A nanobody approaching CowN, a nitrogen fixation sustaining protein from Alphaproteobacteria, faced helices bearing charged, polar and greasy side chains close together. Covering such a surface displaces water, and buried polar groups need new partners in return. All structures and binding effects described here were computed and may be mistaken.

Target sequence: MNDQTPDRYVTFMGIACDTNADRLCEMLAARMAGNDSRWVAYFEKKLAENAQMGHDRLRFIGAQVNALMSFFEEEDDEAALALLWHIEHHCL

Starting nanobody: QVQLVESGGGSAQPGGSLRLSCAVSGSIDGPHLAGWFRQAPGKQRELVARISPGGDRTNYADSVKGRFTISRDNGWNTVYLQSNSLKPEDSAVYYCNVLTYNDGTEEVYRYWGQGTQVTVSS

In silico complex, binder last:
């Protein structure tokens, strides 16, 4: 099924890191949709800036950890908070 | 499998201090997000403080900022809440909480302690 046997990877956590970053950004987009929070305009701007610089999503998350934490706490999104801290500890 | 045991609760006078501890034991896969919540009779359980797995990032409810400090040990065995300048409105059962995220299942697992009573005289 999902058998992985890496015996030479120094950066195995790096592979999961990109997948987790994509998932967190999807969770961010879902919380922003139809939302009146002032954070929506903030993140739209920061996402656009990150994309314009050619930076990946993990770099976006690293630059925005405190803002993301504040937004997900305001939205009471515990799954996003847990994933955010997981990324911060393993990937940043 | 995971056990969280709070201690350090009790009675205090207004302006006093209590140090709450949460012992974390059992099978837990690596670092975890930890926090303290509280619940007064007739009220919803509310976040008091949360701390990152590395201990370097914290978040506090507005009602406790500047008075309460969350910390944890390097081995992830204990989470602390130093509760200073206590007020009668701080009276509640305080619960320790741990959240983990599993890469394979893409699910959050949440664990709670039994709670410890804090009572601040009016």
């Amino acid at each position: 099924m999902n058998d992985q046997t890496p015996d030479r990877y120094v950066t195995f956590m790096g592979i999961a890191c990109d997948t987790n970053a994509d998932r967190l950004c999807e969770m961010l987009a879902a919380r922003m949709a139809g939302n009146d929070s002032r954070w929506v305009a903030y993140f739209e701007k920061k996402l656009a800036e990150n994309a314009q610089m050619g930076h990946d999503r993990l770099r976006f998350i690293g630059a925005q950890v405190n803002a993301l934490m504040s937004f997900f706490e305001e939205e009471d999104d515990e799954a996003a908070l847990a994933l955010l801290w997981h990324i911060e500890h393993h990937c940043l | 499998q995971v056990q969280l045991v709070e201690s350090g609760g009790g009675s205090a006078q207004p302006g006093g201090s209590l140090r709450l501890s949460c012992a974390v034991s059992g099978s837990i896969d690596g670092p975890h997000l930890a926090g303290w919540f509280r619940q007064a009779p007739g009220k919803q359980r509310e976040l008091v403080a949360r701390i990152s797995p590395g201990g370097d990032r914290t978040n506090y409810a507005d009602s406790v900022k500047g008075r309460f400090t969350i910390s944890r040990d390097n081995g992830w065995n204990t989470v602390y809440l130093q509760s200073n300048s206590l007020k009668p409105e701080d009276s509640a059962v305080y619960y320790c909480n741990v959240l983990t995220y599993n890469d394979g299942t893409e699910e959050v697992y949440r664990y709670w302690g039994q709670g410890t009573q804090v009572t601040v005289s009016s």

Numbering runs sequentially along each chain, not by an antibody scheme. Every change was made in the binder, and each candidate was compared with the reference, the best design up to that point. The first reference was the starting nanobody, which had no reliably modeled position on CowN.

## Candidate 1: P53K

P53K replaced a rigid CDR2 proline, which had no assignable contacts, with flexible, positive lysine. It was predicted to be a setback. The binder's placement remained uncertain, so contacts could not explain why.

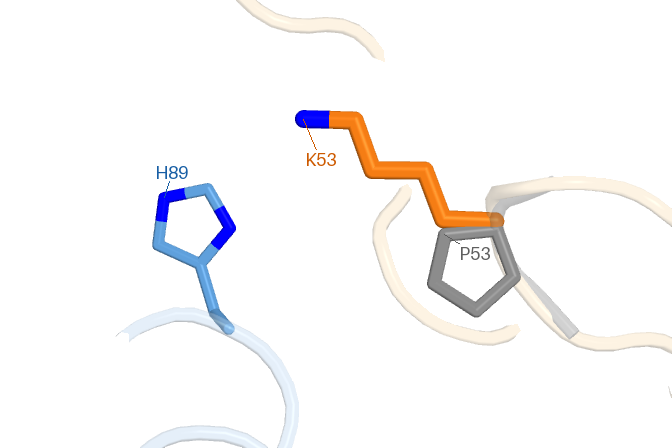
P53K near target His89, with the old binder laid onto the new pose and, as in all close-ups, the old side chain gray, the new orange and target residues blue. The close-ups each come from a single predicted structure, whose polar contacts are dashed; the description keeps to bonds found in a majority of the models.

## Candidate 2: S52T and D56Y

S52T added a methyl group and D56Y exchanged an acid for an aromatic ring, both at CDR2 positions without known partners. With these changes, predicted affinity fell. No dependable pose emerged, and their effects could not be separated.

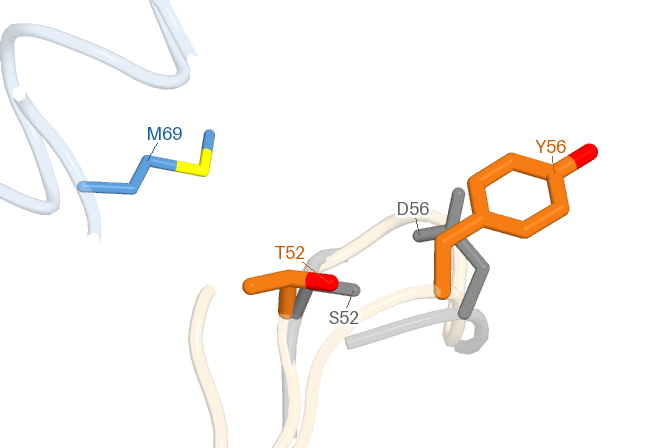
S52T and D56Y near target Met69, with the old binder laid onto the new pose.

## Candidate 3: E106G

E106G removed a CDR3 glutamate whose contacts were likewise unknown. The change helped predicted binding and entered the reference. The binder now took a defined position, with Gly106 grazing target Arg23. So faint a contact explained little; glycine may have let the loop bend, or shedding an acid may have suited this acid-rich target.

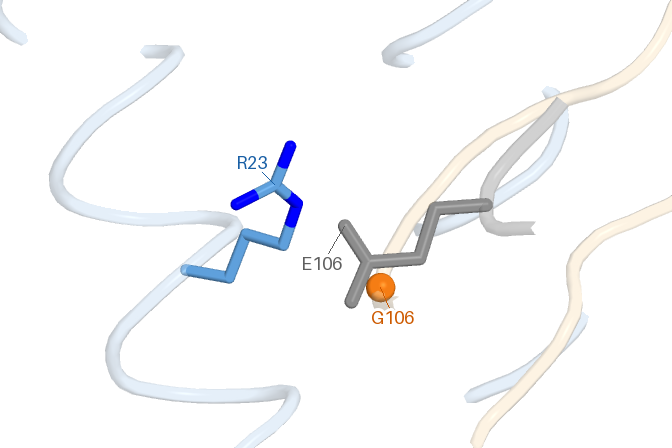
E106G beside target Arg23.

## Candidate 4: D103L

D103L put leucine in place of a CDR3 aspartate that hydrogen-bonded to target Asn20 and His86 and lay against Phe12, Ala16 and His86. Predicted binding got far worse, and the pose became uncertain. Leucine has a similar branched shape but no side-chain oxygen, so it probably left the target's polar groups unsatisfied.

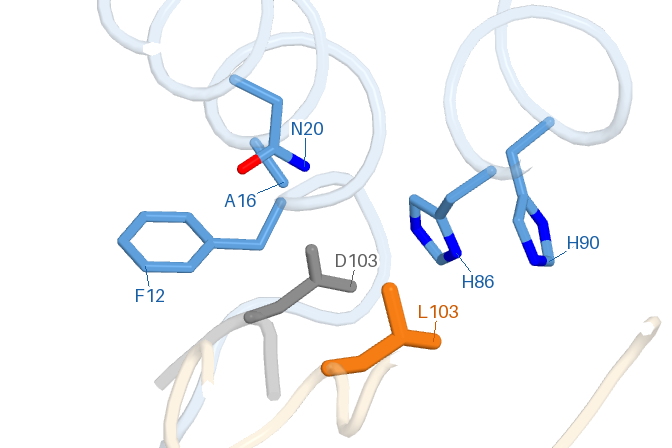
D103L with target Phe12, Ala16, Asn20, His86 and His90.

## Candidate 5: N97K and Y101H

N97K altered a CDR3 residue with no lasting target contact. Y101H shrank a tyrosine in that loop that hydrogen-bonded to target Asn20 and packed against Asn20, Leu83 and His86. The modeled complex was greatly destabilized and lost its defined pose. Histidine may have covered this patch poorly, though the lysine could also have disturbed the loop.

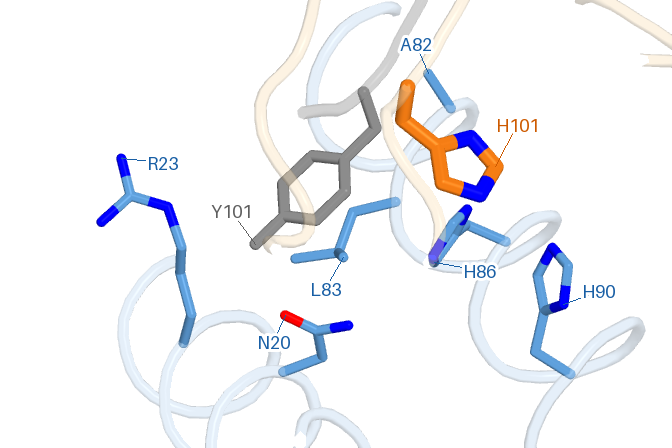
Y101H laid onto the earlier pose, with target Asn20, Arg23, Leu83 and His86.

## Candidate 6: N59K

N59K placed a positive charge in CDR2, where asparagine had rested against target Glu73. It was likely a wash for binding, and the reference stood. Lysine formed a salt bridge with Asp76 in a target loop, but that attraction may only have repaid the cost of restraining and dehydrating it.

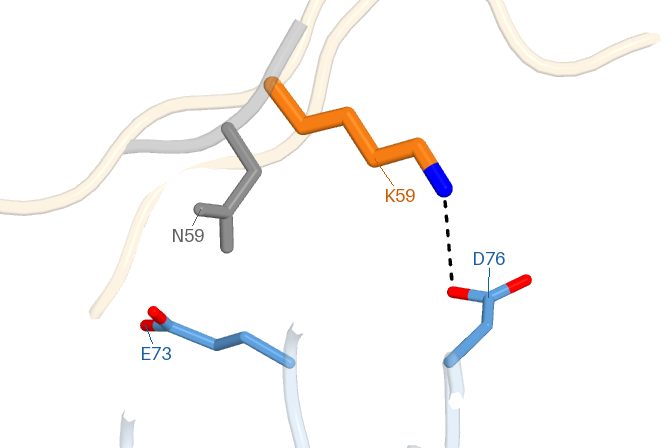
N59K with target Glu73 and Asp76.

## Candidate 7: N59K and L99R

N59K, at the position beside target Glu73, was paired with L99R, replacing a CDR3 leucine packed against target Glu78 and Ala82. Predicted affinity fell steeply, leaving no trustworthy pose. Since N59K alone had been neutral, arginine was the likely cause. Despite the nearby acid, this spot apparently needed a compact nonpolar group.

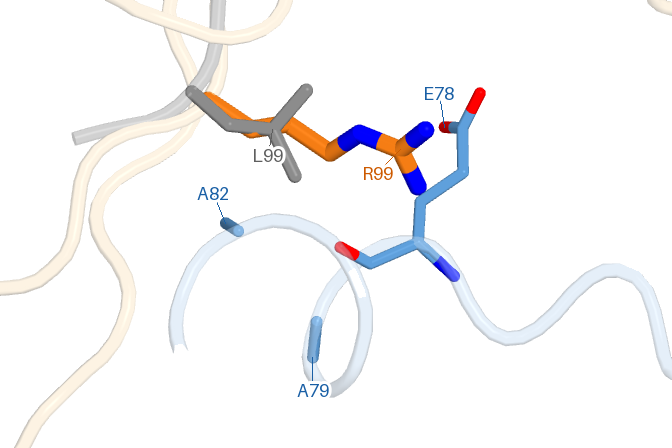
L99R laid onto the earlier pose, with target Glu78, Ala79 and Ala82.

## Candidate 8: G106P

G106P substituted proline for the CDR3 glycine that brushed target Arg23. The change hurt predicted binding. The binder no longer docked convincingly, perhaps because proline's ring forbade a backbone shape the loop needed.

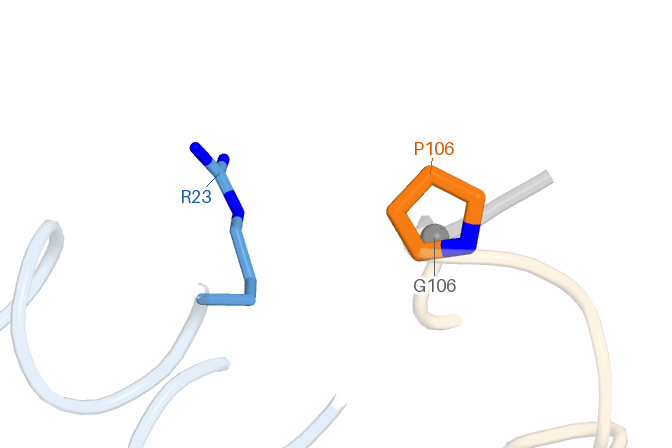
G106P beside target Arg23.

## Candidate 9: G54R

G54R gave a long, positive side chain to a CDR2 glycine that only skimmed target Trp85. Predicted binding got far better, and this candidate became the reference. Arg54 lay against Trp85 and formed a salt bridge with target Glu88, while binder Arg57 also settled onto Trp85. Arginine probably suited these helical neighbors because its stem could cover the ring while its tip met the acid.

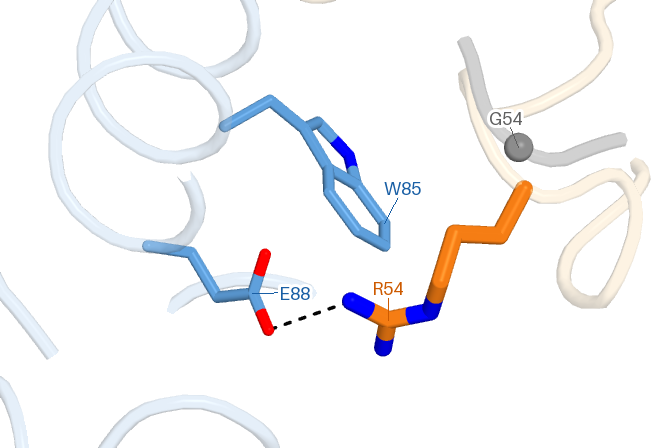
G54R with target Trp85 and Glu88.

## Candidate 10: H32Y and Y101W

H32Y changed a CDR1 residue without a steady target partner. Y101W enlarged the CDR3 tyrosine, which by then hydrogen-bonded to target Asn20 and Arg23 and packed against Asn20, Leu83 and His86. The modeled complex was stabilized, and both changes were kept.

Trp101 gave up those hydrogen bonds but spread across target Arg23, Ala82, Leu83 and His86, while Tyr32 made no steady contact. Binder Leu33 reached Trp85, although Arg54 stopped packing there and Arg50 stopped packing on target Glu78. The broader ring plausibly helped, but neither change was tested alone.

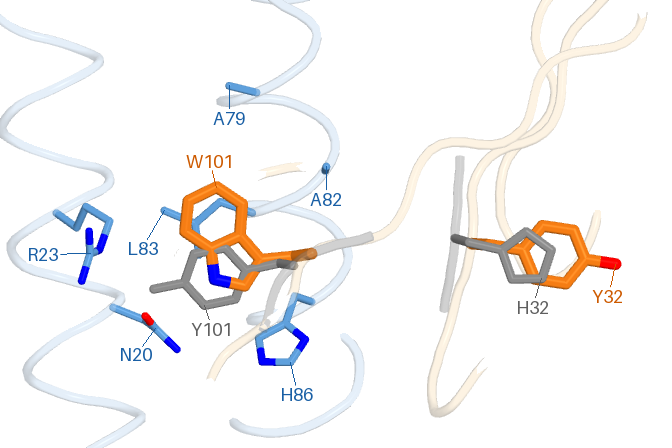
Y101W and H32Y, with target Asn20, Arg23, Ala82, Leu83 and His86.

## Candidate 11: D103E and V108T

Within CDR3, D103E lengthened the acid bonded to target Asn20 and His86, and V108T added polarity to a valine resting on target Ala79 and Ala82. The pair was predicted to be a major setback. Yet Glu103 kept its hydrogen bonds, added another to the target's Ala16 backbone and touched Ile15, and Thr108 still met the alanines. Burying a hydroxyl against their methyl groups may have been costly.

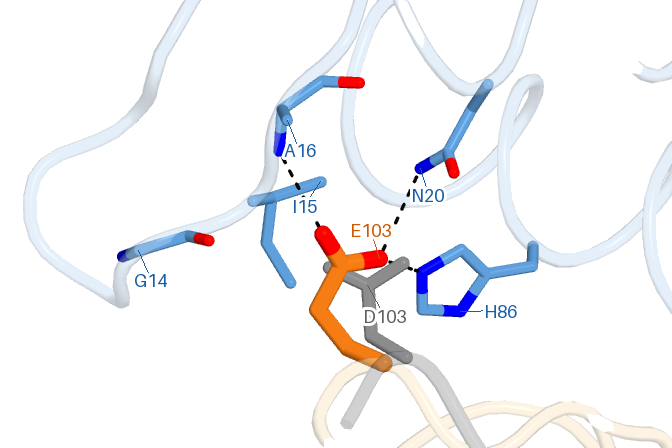
D103E with target Ile15, Ala16, Asn20 and His86.

## Candidate 12: A34M and D103E

A34M enlarged a CDR1 residue with no steady target contact, while D103E again extended the aspartate facing target Asn20 and His86. Predicted affinity rose, and both changes entered the reference.

Glu103 preserved the hydrogen bonds, and Met34 stayed off the target. Binder Arg54 returned to Trp85 and the Gly106 backbone hydrogen-bonded to target Arg23, while Asn59 left Glu73. Neither change could claim the gain alone, but glutamate's tolerance here cast suspicion on V108T in the previous candidate.

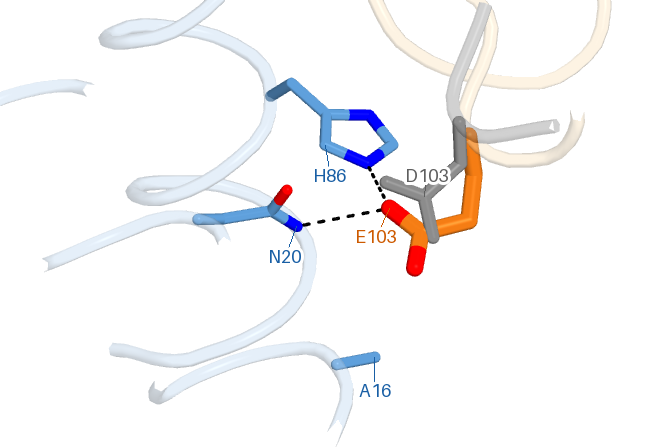
D103E with target Ala16, Asn20 and His86.

## Candidate 13: P31L

P31L replaced a CDR1 proline nestled against target Trp85 and His89. The change badly hurt predicted binding. Leucine touched only His89, and binder Trp101 and Val108 lost target Ala82, although Asn59 regained Glu73. Proline's compact ring had probably seated the binder in a way that mattered beyond its own loop.

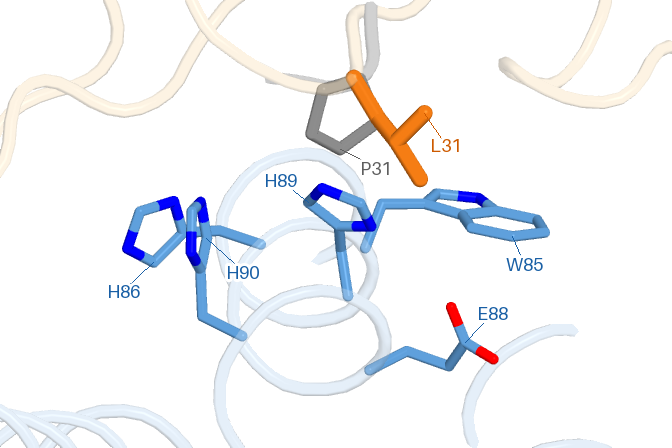
P31L with target Trp85, His86, Glu88, His89 and His90.

## Candidate 14: P53N and R110H

P53N replaced the CDR2 proline lying on target Trp85, and R110H the CDR3 arginine salt-bridged to target Glu78. Predicted binding got worse. Asn53 hydrogen-bonded to Trp85 and His110 to Glu78, but binder Arg50 lost its salt bridge to target Asp76. Added contacts, including binder Pro31 with His90 and the Tyr32 backbone with Trp85, apparently did not offset the lost charge pairing and proline packing.

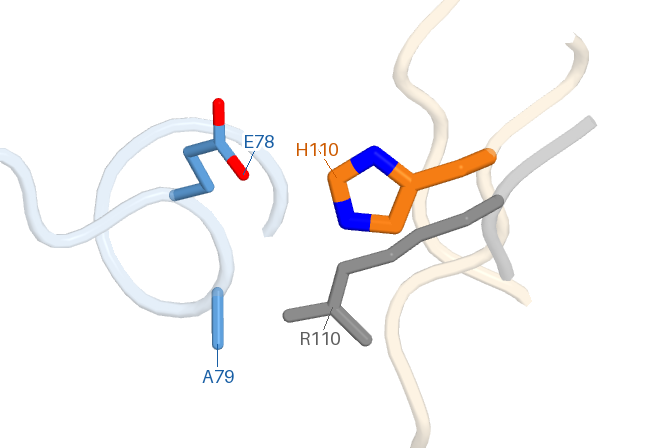
R110H with target Glu78 and Ala79.

## Candidate 15: D56N

D56N neutralized a CDR2 aspartate at the very edge of target Trp85. The modeled complex was essentially unaffected, and the change was not kept. Asparagine made the same glancing contact, suggesting that this peripheral charge mattered little.

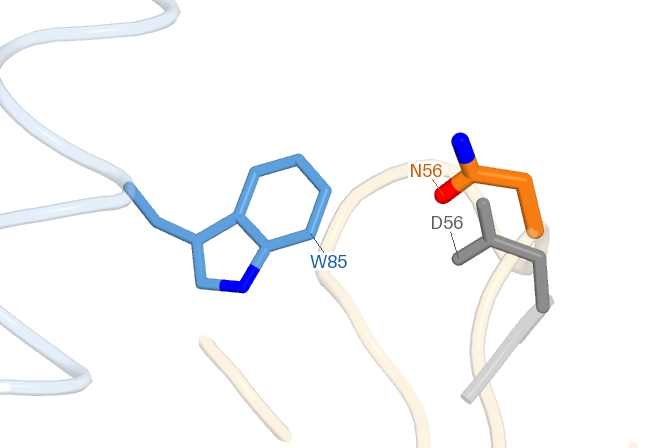
D56N beside target Trp85.

## Candidate 16: G106L and R110G

In CDR3, G106L added bulk where the backbone bonded to target Arg23, and R110G deleted the side chain paired with target Glu78. The combination was likely a setback for binding. Leu106 retained the backbone bond and binder Leu33 gained target Ala82, but Gly110 held no steady contact. The missing salt bridge was the simplest explanation, though leucine may have contributed.

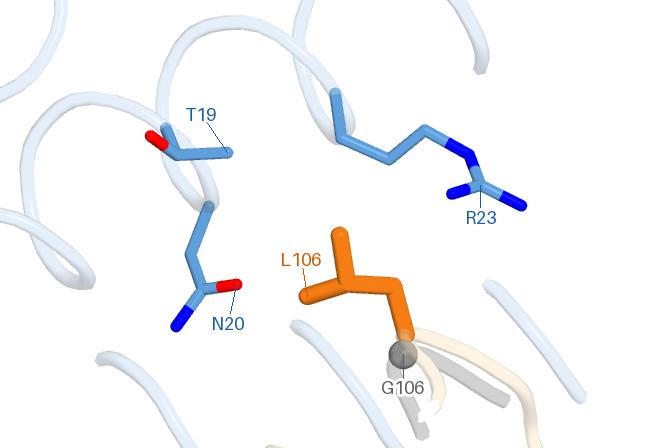
G106L with target Thr19, Asn20 and Arg23.

## Candidate 17: R57Y

R57Y replaced a CDR2 arginine that packed on target Met69 and Trp85, hydrogen-bonded to Ser70 and formed a salt bridge with Glu73. Predicted affinity held steady, and the reference stayed. Tyrosine kept Met69 and Ser70 but not Glu73 or Trp85. Binder Arg50 also released Asp76, and Arg54 left Trp85. Fresh packing, including binder Leu33 on Met69 and Arg50 on Leu81, may have balanced these losses.

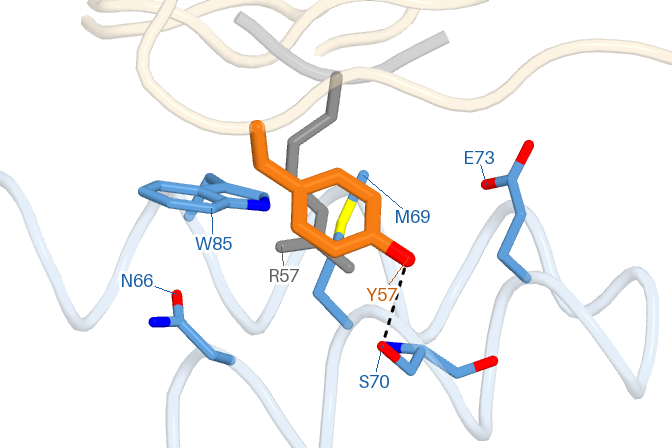
R57Y with target Asn66, Met69, Ser70, Glu73 and Trp85.

## Candidate 18: R50F and G106A

R50F removed the CDR2 charge bridging target Asp76 and Glu78, and G106A added a methyl group at the CDR3 position bonded to target Arg23. The changes severely hurt predicted binding, and the pose became indeterminate. Since position 106 had accommodated leucine without losing the pose, phenylalanine facing unpartnered acids was the likelier cause.

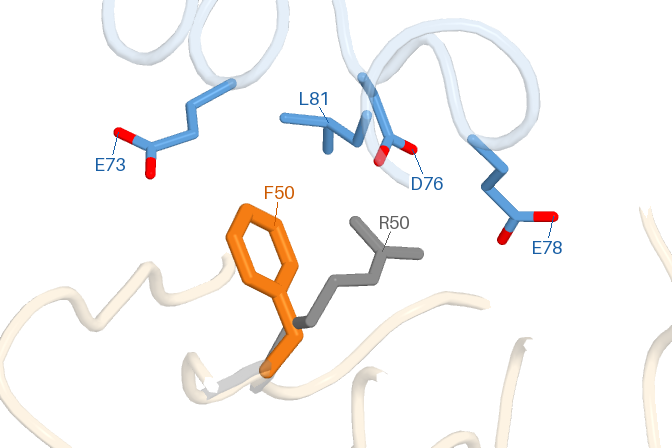
R50F laid onto the earlier pose, with target Glu73, Asp76, Glu78 and Leu81.

## Candidate 19: R54K

R54K exchanged one positive side chain for another at the CDR2 position touching target Trp85 and Glu88. Predicted binding stayed where it was, and arginine was retained. Lysine reproduced the packing and the salt bridge, suggesting that length and charge mattered more than the particular head group.

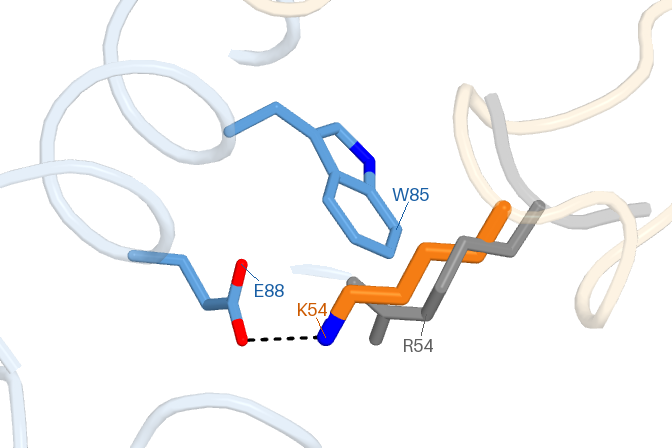
R54K with target Trp85 and Glu88.

## What CowN asked of a binder

The best design was candidate 12, carrying H32Y, A34M, G54R, Y101W, D103E and E106G. It had a confidently modeled interface and was predicted to bind far better than the starting nanobody.

Final nanobody: QVQLVESGGGSAQPGGSLRLSCAVSGSIDGPYLMGWFRQAPGKQRELVARISPRGDRTNYADSVKGRFTISRDNGWNTVYLQSNSLKPEDSAVYYCNVLTWNEGTGEVYRYWGQGTQVTVSS

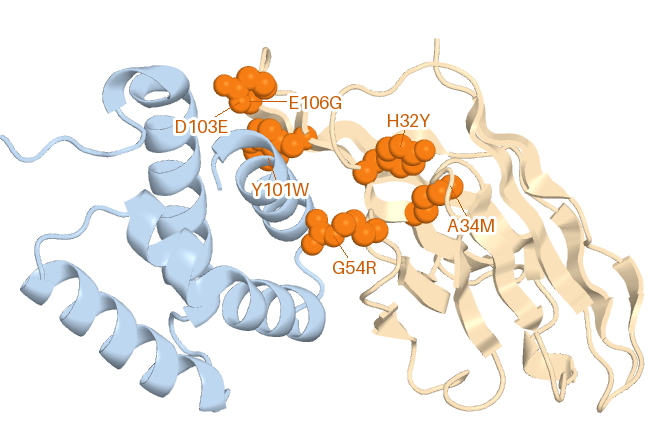
The final complex, with the target pale blue, the binder pale orange and side chains that differ from the start as orange spheres.

The predictions favored close packing on the target's nonpolar patches. Binder Pro31, Leu33, Ser52 and Pro53 gathered around target Trp85, while the broad ring of Trp101 and the smaller Val108 covered the helix bearing Ala79 and Ala82, with Leu99 alongside.

They also favored positive side chains reaching the target's acids: Arg50 for Asp76 and Glu78, Arg110 for Glu78, and arginine or lysine at 54 for Glu88. Position 57 accepted arginine or tyrosine. Target Asn20 and His86 were best met by an acid at binder position 103, and glycine was the safest choice at 106.

The models argued against replacing Pro31 with leucine, stiffening position 106 or making 103 greasy and, less directly, against charge at 99, polarity at 108 or removing the charges at 50 and 110. An added salt bridge was not enough by itself, as Lys59 showed; charge appeared most useful when the same side chain also packed against the target.